The target is the bacterial heme-degrading monooxygenase HmoB: MIVAMNCITVPENQVEEFERRFLQRERLLAKAPGFLRFDLLRRGRAGDYVVLTYWRSESDFRSWVKSDLFKRAHAREAERPLGGHSELRLYEVIDSESAAGSSFAALSPDDEHALGEALAN

The starting design is a 90-residue helical minibinder: SAAEEELREAIREARGDLDELREHKRAVDAGDADRAAEFDLQHMHYRLVRYKVILEDREKEGNSADVQELRSLFERADAIYQDLKARADQ

Folding the sequences together gives this model.
Amino acid sequence: MIVAMNCITVPENQVEEFERRFLQRERLLAKAPGFLRFDLLRRGRAGDYVVLTYWRSESDFRSWVKSDLFKRAHAREAERPLGGHSELRLYEVIDSESAAGSSFAALSPDDEHALGEALAN
Amino acid sequence: SAAEEELREAIREARGDLDELREHKRAVDAGDADRAAEFDLQHMHYRLVRYKVILEDREKEGNSADVQELRSLFERADAIYQDLKARADQ
Repeated sequence: MIVAMNCITVPENQVEEFERRFLQRERLLAKAPGFLRFDLLRRGRAGDYVVLTYWRSESDFRSWVKSDLFKRAHAREAERPLGGHSELRLYEVIDSESAAGSSFAALSPDDEHALGEALAN
Repeated sequence: SAAEEELREAIREARGDLDELREHKRAVDAGDADRAAEFDLQHMHYRLVRYKVILEDREKEGNSADVQELRSLFERADAIYQDLKARADQ
């Protein structure tokens, strides 16, 4: 399992418009093979956002990035561009824990351990 | 093949993106804030990420003239992107 962390910086005077556009976006990730979870994180009103996407494998993430769905999800908008920029980092998940009944409960610690052993063999 | 057409399309797109980044840089260098605001650096980043992924996969298979061209376009475009990003952080 990997996490793609996209750190987004937006000018403070554009944070309300950024959030509006992001929340109204076409929801294409759910169609991508291997997609597990999406989180949009905000740090106060500083214009610092983090998008976390969780994938079964790096191969699944790479296939999404190359897909026509990715191109459509990130197509240039007709509205005036927002300022800012982003930086992407990939992380391998090497440990995780979830509360009972959370969205991560579908993969128990035992299932994750067994999968890890099978892939190592 | 679909893989060859994907690569040729990416080259065409990357040429346009490099031209766009050069125009954006010229506006920033000139202090033309109105012109600079017409450019979308966030969506540009997503396109550059896509070219990088395409290149990494195709370079495992060989170093054709098209792969070399996309690599050259990507590196030039990414250099301008990183410069503009660093200036925006100041």

The site on HmoB comprises a helical stretch from Arg62 to His74, a loop containing Arg76 and Pro81, and strand residues including Asn6 and His85 to Leu88. Binder helix 3 lies across it, with helices 1 and 4 contributing at the edges. All structures and changes in binding are computed predictions, and none has been checked by experiment. Each design mutates the best binder so far, called the reference, which is initially the starting design.

Glu13→Trp + Lys85→His is predicted to be strongly damaging. In helix 1, Trp13 packs against target Lys71 and Ala75 but cannot keep the glutamate's salt bridge to Lys71. In helix 4, the new histidine gives up the salt bridge to target Glu87 and hydrogen-bonds to the backbone of target Ser86. The added packing may not repay the lost charge pairing, although the two mutations cannot be separated.

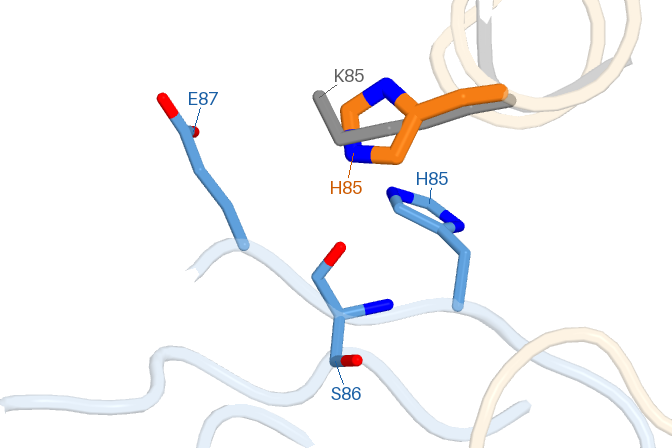
Lys85→His beside target His85, Ser86 and Glu87, with the old side chain in gray, the new one in orange and target residues in blue. Here and below, any dashes link polar atoms that lie close in one sampled model; the text goes by what most predictions agree on, which may be fewer bonds.

Asp40→Ile + Asp57→Trp ranks far worse, and no reliable complex is modelled. In the reference, loop residue Asp40 rests on target Pro81, while Asp57 in helix 3 forms salt bridges with target Arg62 and Lys66. A bulky, neutral ring between those positive side chains is a plausible cause.

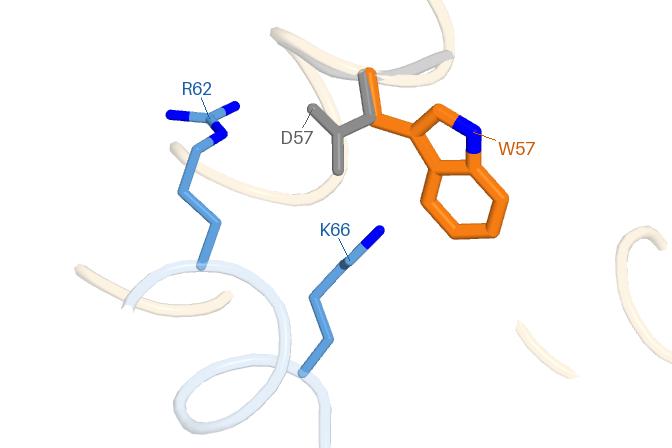
Asp57→Trp, laid onto the reference pose, with target Arg62 and Lys66.

With Glu9→Ile + Asp57→Ser, predicted affinity is much lower and the binder's placement is uncertain. Glu9 in helix 1 loses the charge that pairs it with target Lys71, and Ser57 cannot form salt bridges to target Arg62 and Lys66. Serine is small, so lost charge is a likelier explanation than crowding.

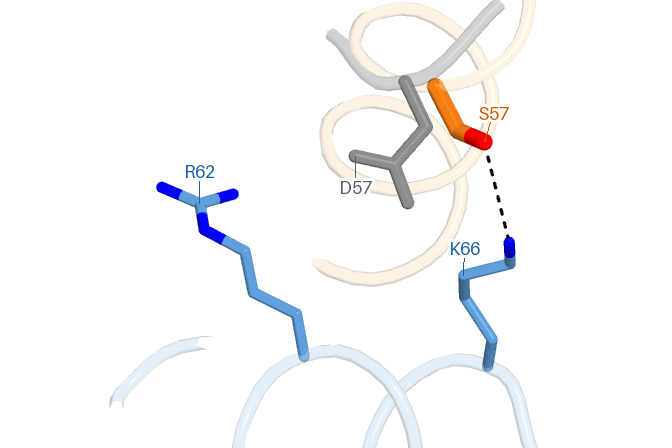
Asp57→Ser with target Arg62 and Lys66.

Asp40→Ile + Tyr46→Asn is inferior by the score. Ile40 packs against target Gly84 and His85 instead of Pro81. Asn46 in helix 3 retains the tyrosine's contacts with target Phe70 and His74 and adds hydrogen bonds to His74 and Glu77, but offers less surface to these rings. Binder Glu20 also loses its salt bridge to target Arg76, and binder Leu41 leaves target His85, suggesting a less favorable fit overall.

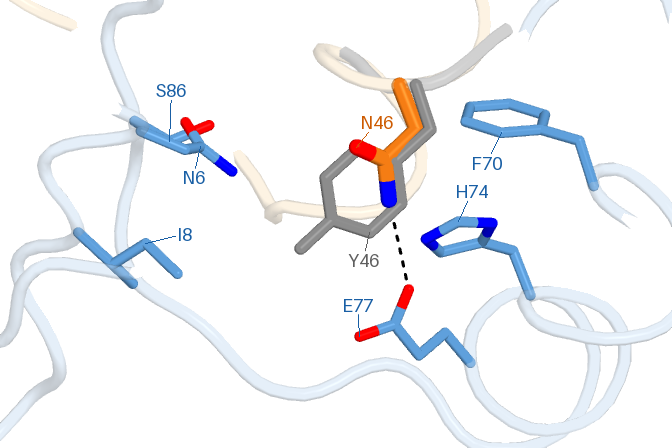
Tyr46→Asn with target Asn6, Phe70, His74 and Glu77.

Arg50→Asp + Glu56→Gln, both in helix 3, ranks much worse and yields no dependable pose. In the reference, Arg50 packs along target Val65, Lys66 and Lys71 and hydrogen-bonds to the Lys66 backbone. Aspartate removes the like charge near Lys71, but it is short and cannot donate that bond. Gln56 also forfeits a salt bridge to target Arg62.

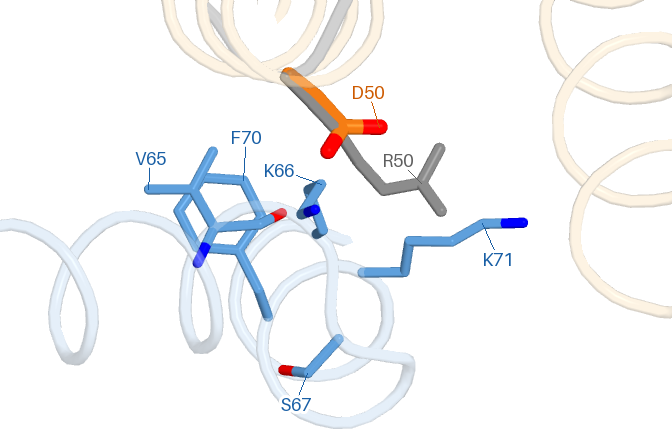
Arg50→Asp, superimposed on the reference pose, with target Val65, Lys66, Ser67 and Lys71.

Ala37→Gly + Asp40→His is predicted to be damaging. Ala37 in helix 2 only grazes target Arg80 and Pro81, Gly37 is similarly peripheral, and His40 keeps the contact with Pro81. Binder Glu20 again loses target Arg76, while other contacts are gained, so the cause is unclear.

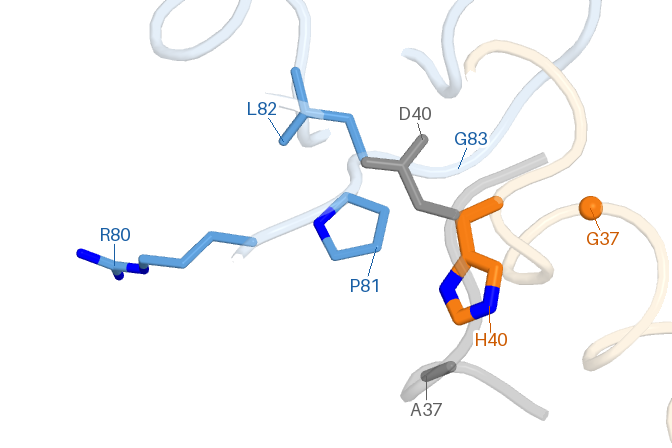
Asp40→His + Ala37→Gly near target Arg80, Pro81 and Leu82.

His43→Gly + Glu75→Gln ranks better and becomes the reference. His43 in helix 3 packed against target His74, whereas Gly43 makes no persistent contact. Position 75 in helix 4 has no lasting contact with the target in either form. The contacts do not explain the gain, but the His43 side chain appears dispensable.

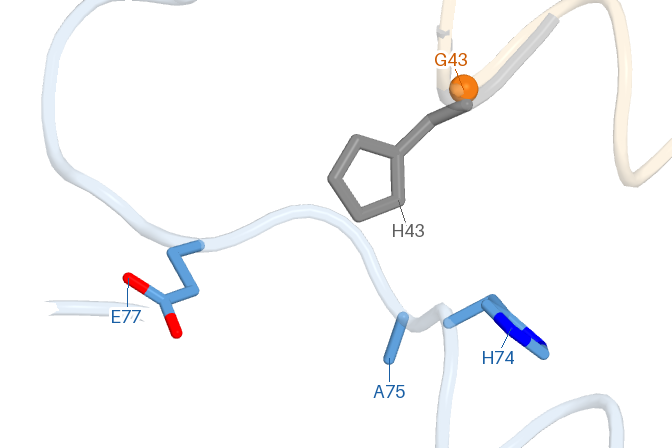
His43→Gly with target His74, Ala75 and Glu77.

For Asp40→Glu + Arg50→Tyr, predicted affinity falls sharply. Glu40 only brushes target Pro81 and Leu82. In the current reference, Arg50 hydrogen-bonds to the backbone of target Val65, Lys66 and Ser67. Tyr50 still packs against Val65 and Lys66 but loses those bonds and the Lys71 contact. Arginine's flexible reach and hydrogen-bond donors probably suit these backbone carbonyls better than a rigid ring does.

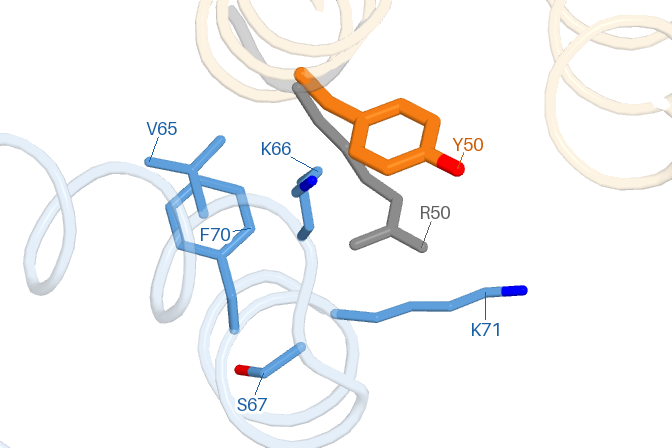
Arg50→Tyr with target Val65, Lys66, Ser67 and Lys71.

Glu38→Asp + Phe39→Met ranks worse. These residues, at the end of helix 2 and in the following loop, lie at the fringe of the target's Pro81 loop both before and after mutation. Such faint contacts do not account for the decline.

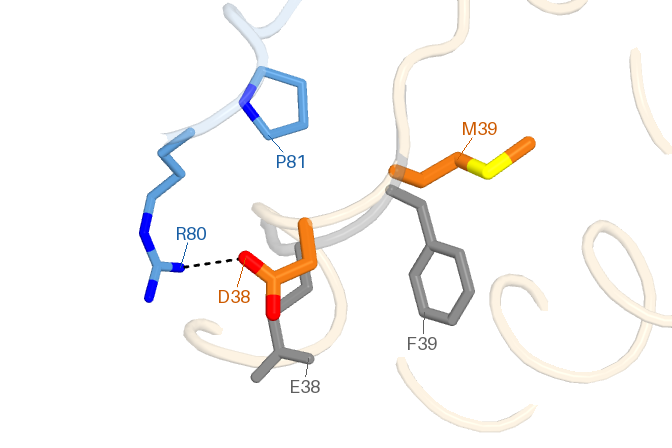
Glu38→Asp + Phe39→Met near target Arg80 and Pro81.

Val49→Pro + Lys85→Arg is greatly inferior by the score, with no well-defined binding pose. Val49 packs against target Leu88 from the middle of helix 3, where proline would interrupt backbone hydrogen bonding. Arg85 preserves the positive charge that paired with target Glu87, so distortion of the helix is the likelier cause.

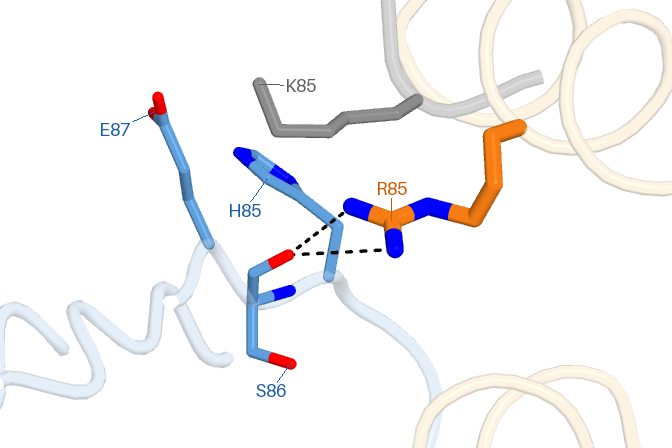
Lys85→Arg with target His85, Ser86 and Glu87.

Tyr46→Gln + Arg50→Leu is predicted to be severely damaging. Gln46 still contacts target Phe70 and His74, though without an aromatic face. Leu50, like the tyrosine before it, packs against target Val65 and Lys66 but makes no hydrogen bonds to the backbone there. Packing alone seems insufficient at position 50, although losing Tyr46 may also contribute.

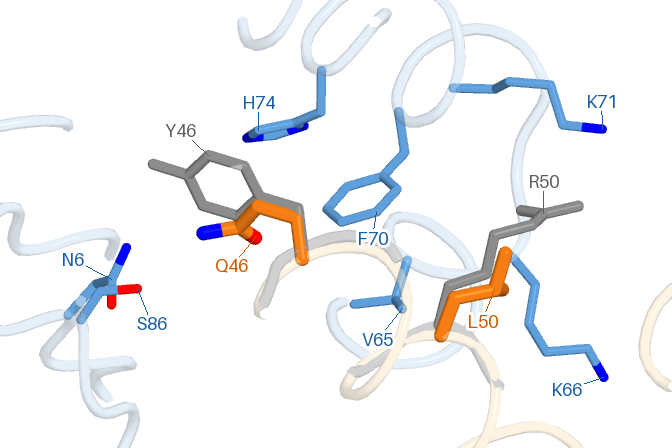
Arg50→Leu + Tyr46→Gln with target Val65, Lys66, Phe70, Lys71 and His74.

His45→Phe + Lys85→Ala is predicted to be advantageous and is carried forward. Phe45 in helix 3 loses the histidine's hydrogen bond to target Ser86 but still covers Ser86, Glu87 and Leu88, where a nonpolar ring may fit better. Ala85 stays against target His85 without the salt bridge to Glu87, so that bridge appears unnecessary. Binder Gln42 gains hydrogen bonds to the backbone of target Gly84 and His85, and binder Tyr46 gains one to target Asn6. The pair may let helix 3 settle more closely onto the strands.

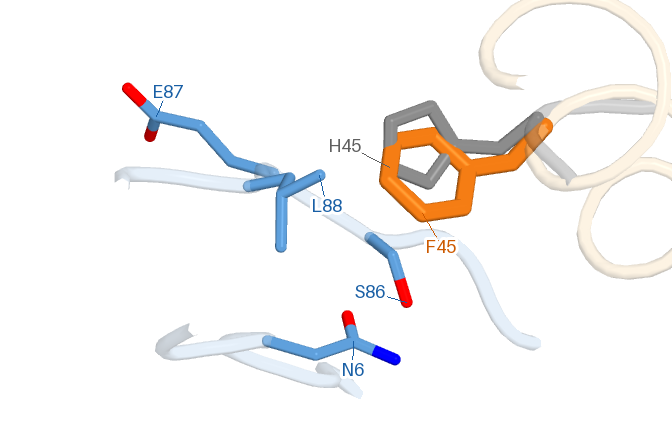
His45→Phe with target Asn6, Ser86, Glu87 and Leu88.

Asp57→Arg + Ala88→Met ranks far worse, and the model finds no convincing pose. Ala88 in helix 4 is only in marginal contact with target His85. Arg57 replaces the acidic partner of target Arg62 and Lys66 with a charge expected to repel them, making it the stronger suspect.

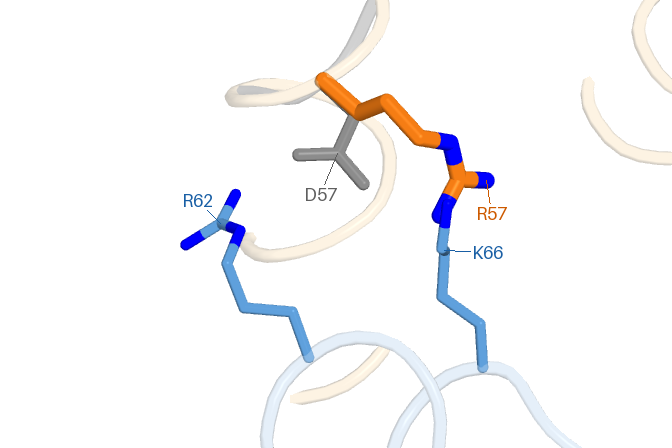
Asp57→Arg, placed on the reference pose, with target Arg62 and Lys66.

Glu6→Gln + Asp40→Ser is superior by the score and becomes the reference. Glu6 in helix 1 scarcely reached target Lys66, whereas the amide of Gln6, which can act as a donor, hydrogen-bonds to its backbone. Ser40 keeps the contact with target Pro81 using a smaller, neutral side chain, and binder Arg50 regains packing on target Val65 that the previous reference had lost. Either mutation could be responsible.

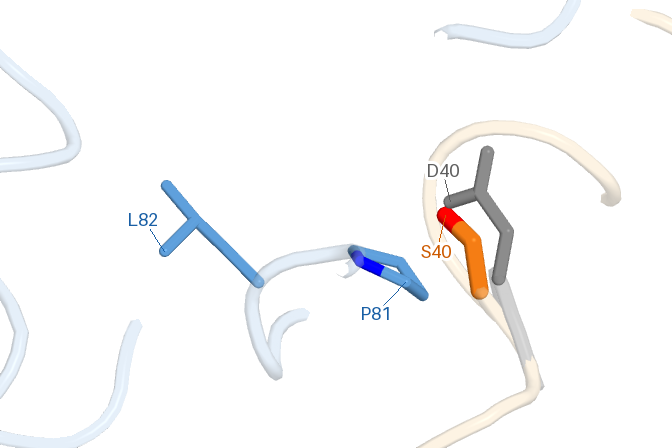
Asp40→Ser with target Pro81 and Leu82.

With Glu13→Val + Asp57→Ser, predicted affinity is far lower and the pose is unreliable. The mutations remove the acidic groups that paired with target Lys71 and with target Arg62 and Lys66, respectively. This again suggests that the basic face of the target needs negative partners.

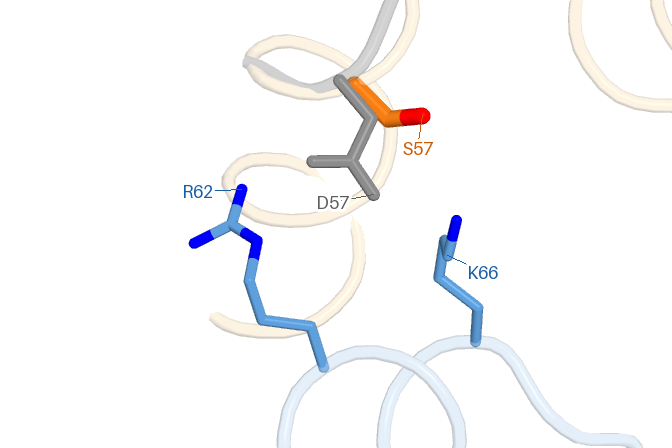
Asp57→Ser, overlaid on the reference pose, with target Arg62 and Lys66.

Gln6→Asn + Ser40→Arg is predicted to be highly damaging. The shorter Asn6 of the binder no longer holds the backbone of target Lys66. Arg40 keeps the contact with target Pro81 and adds a salt bridge to target Glu77, but this does not rescue the design. The lost reach at position 6, the added bulk at position 40, or both may be the cause.

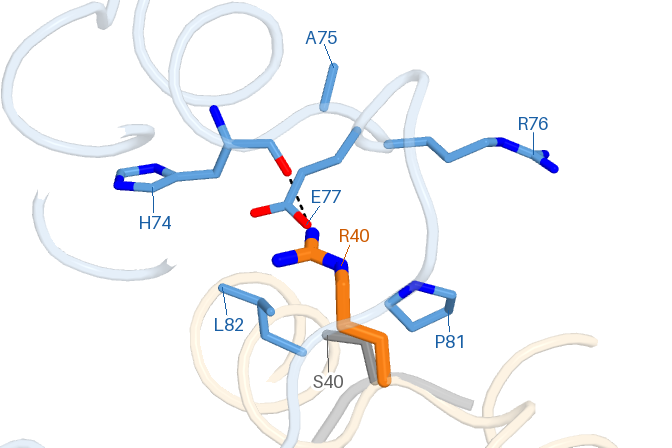
Ser40→Arg with target Arg76, Glu77, Pro81 and Leu82.

The best design carries Glu6→Gln + Asp40→Ser + His43→Gly + His45→Phe + Glu75→Gln + Lys85→Ala. It ranks far better than the starting design, and its interface is predicted with confidence: SAAEEQLREAIREARGDLDELREHKRAVDAGDADRAAEFSLQGMFYRLVRYKVILEDREKEGNSADVQELRSLFQRADAIYQDLAARADQ

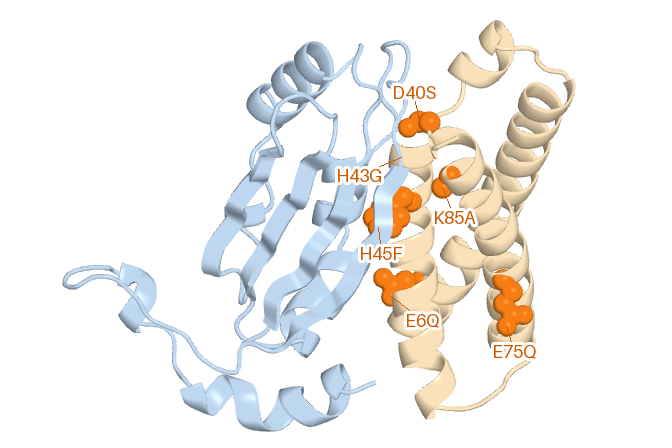
The final complex, with the target in pale blue, the binder in pale orange and the side chains that differ from the start as orange spheres.

Because the mutations come in pairs, preferences at single positions are inferences. The predictions favor acidic binder residues facing the target's basic ones: Asp57 and Glu56 at Arg62, Asp57 also at Lys66, Glu9 and Glu13 at Lys71, and Asp17 and Glu20 at Arg76. Every design that replaces Asp57 loses a reliable pose. Binder Arg50 is favored despite the nearby positive charge, probably because it hydrogen-bonds to the target backbone from Val65 to Ser67. Binder Gln6 is long enough to reach the same stretch.

The favored core is an unbroken helix 3, with Phe45 over target Ser86 to Leu88, Tyr46 against target Phe70 and His74, Val49 on target Val65 and Leu88, and Val53 against the target helix. Binder Gln42 supplies hydrogen bonds to target Gly84 to Ser86, and small side chains suffice at binder positions 40, 43 and 85. The predictions argue against neutralizing or reversing the salt-bridging acids, replacing Arg50, exchanging Tyr46 for an amide, enlarging position 40, or putting proline in helix 3.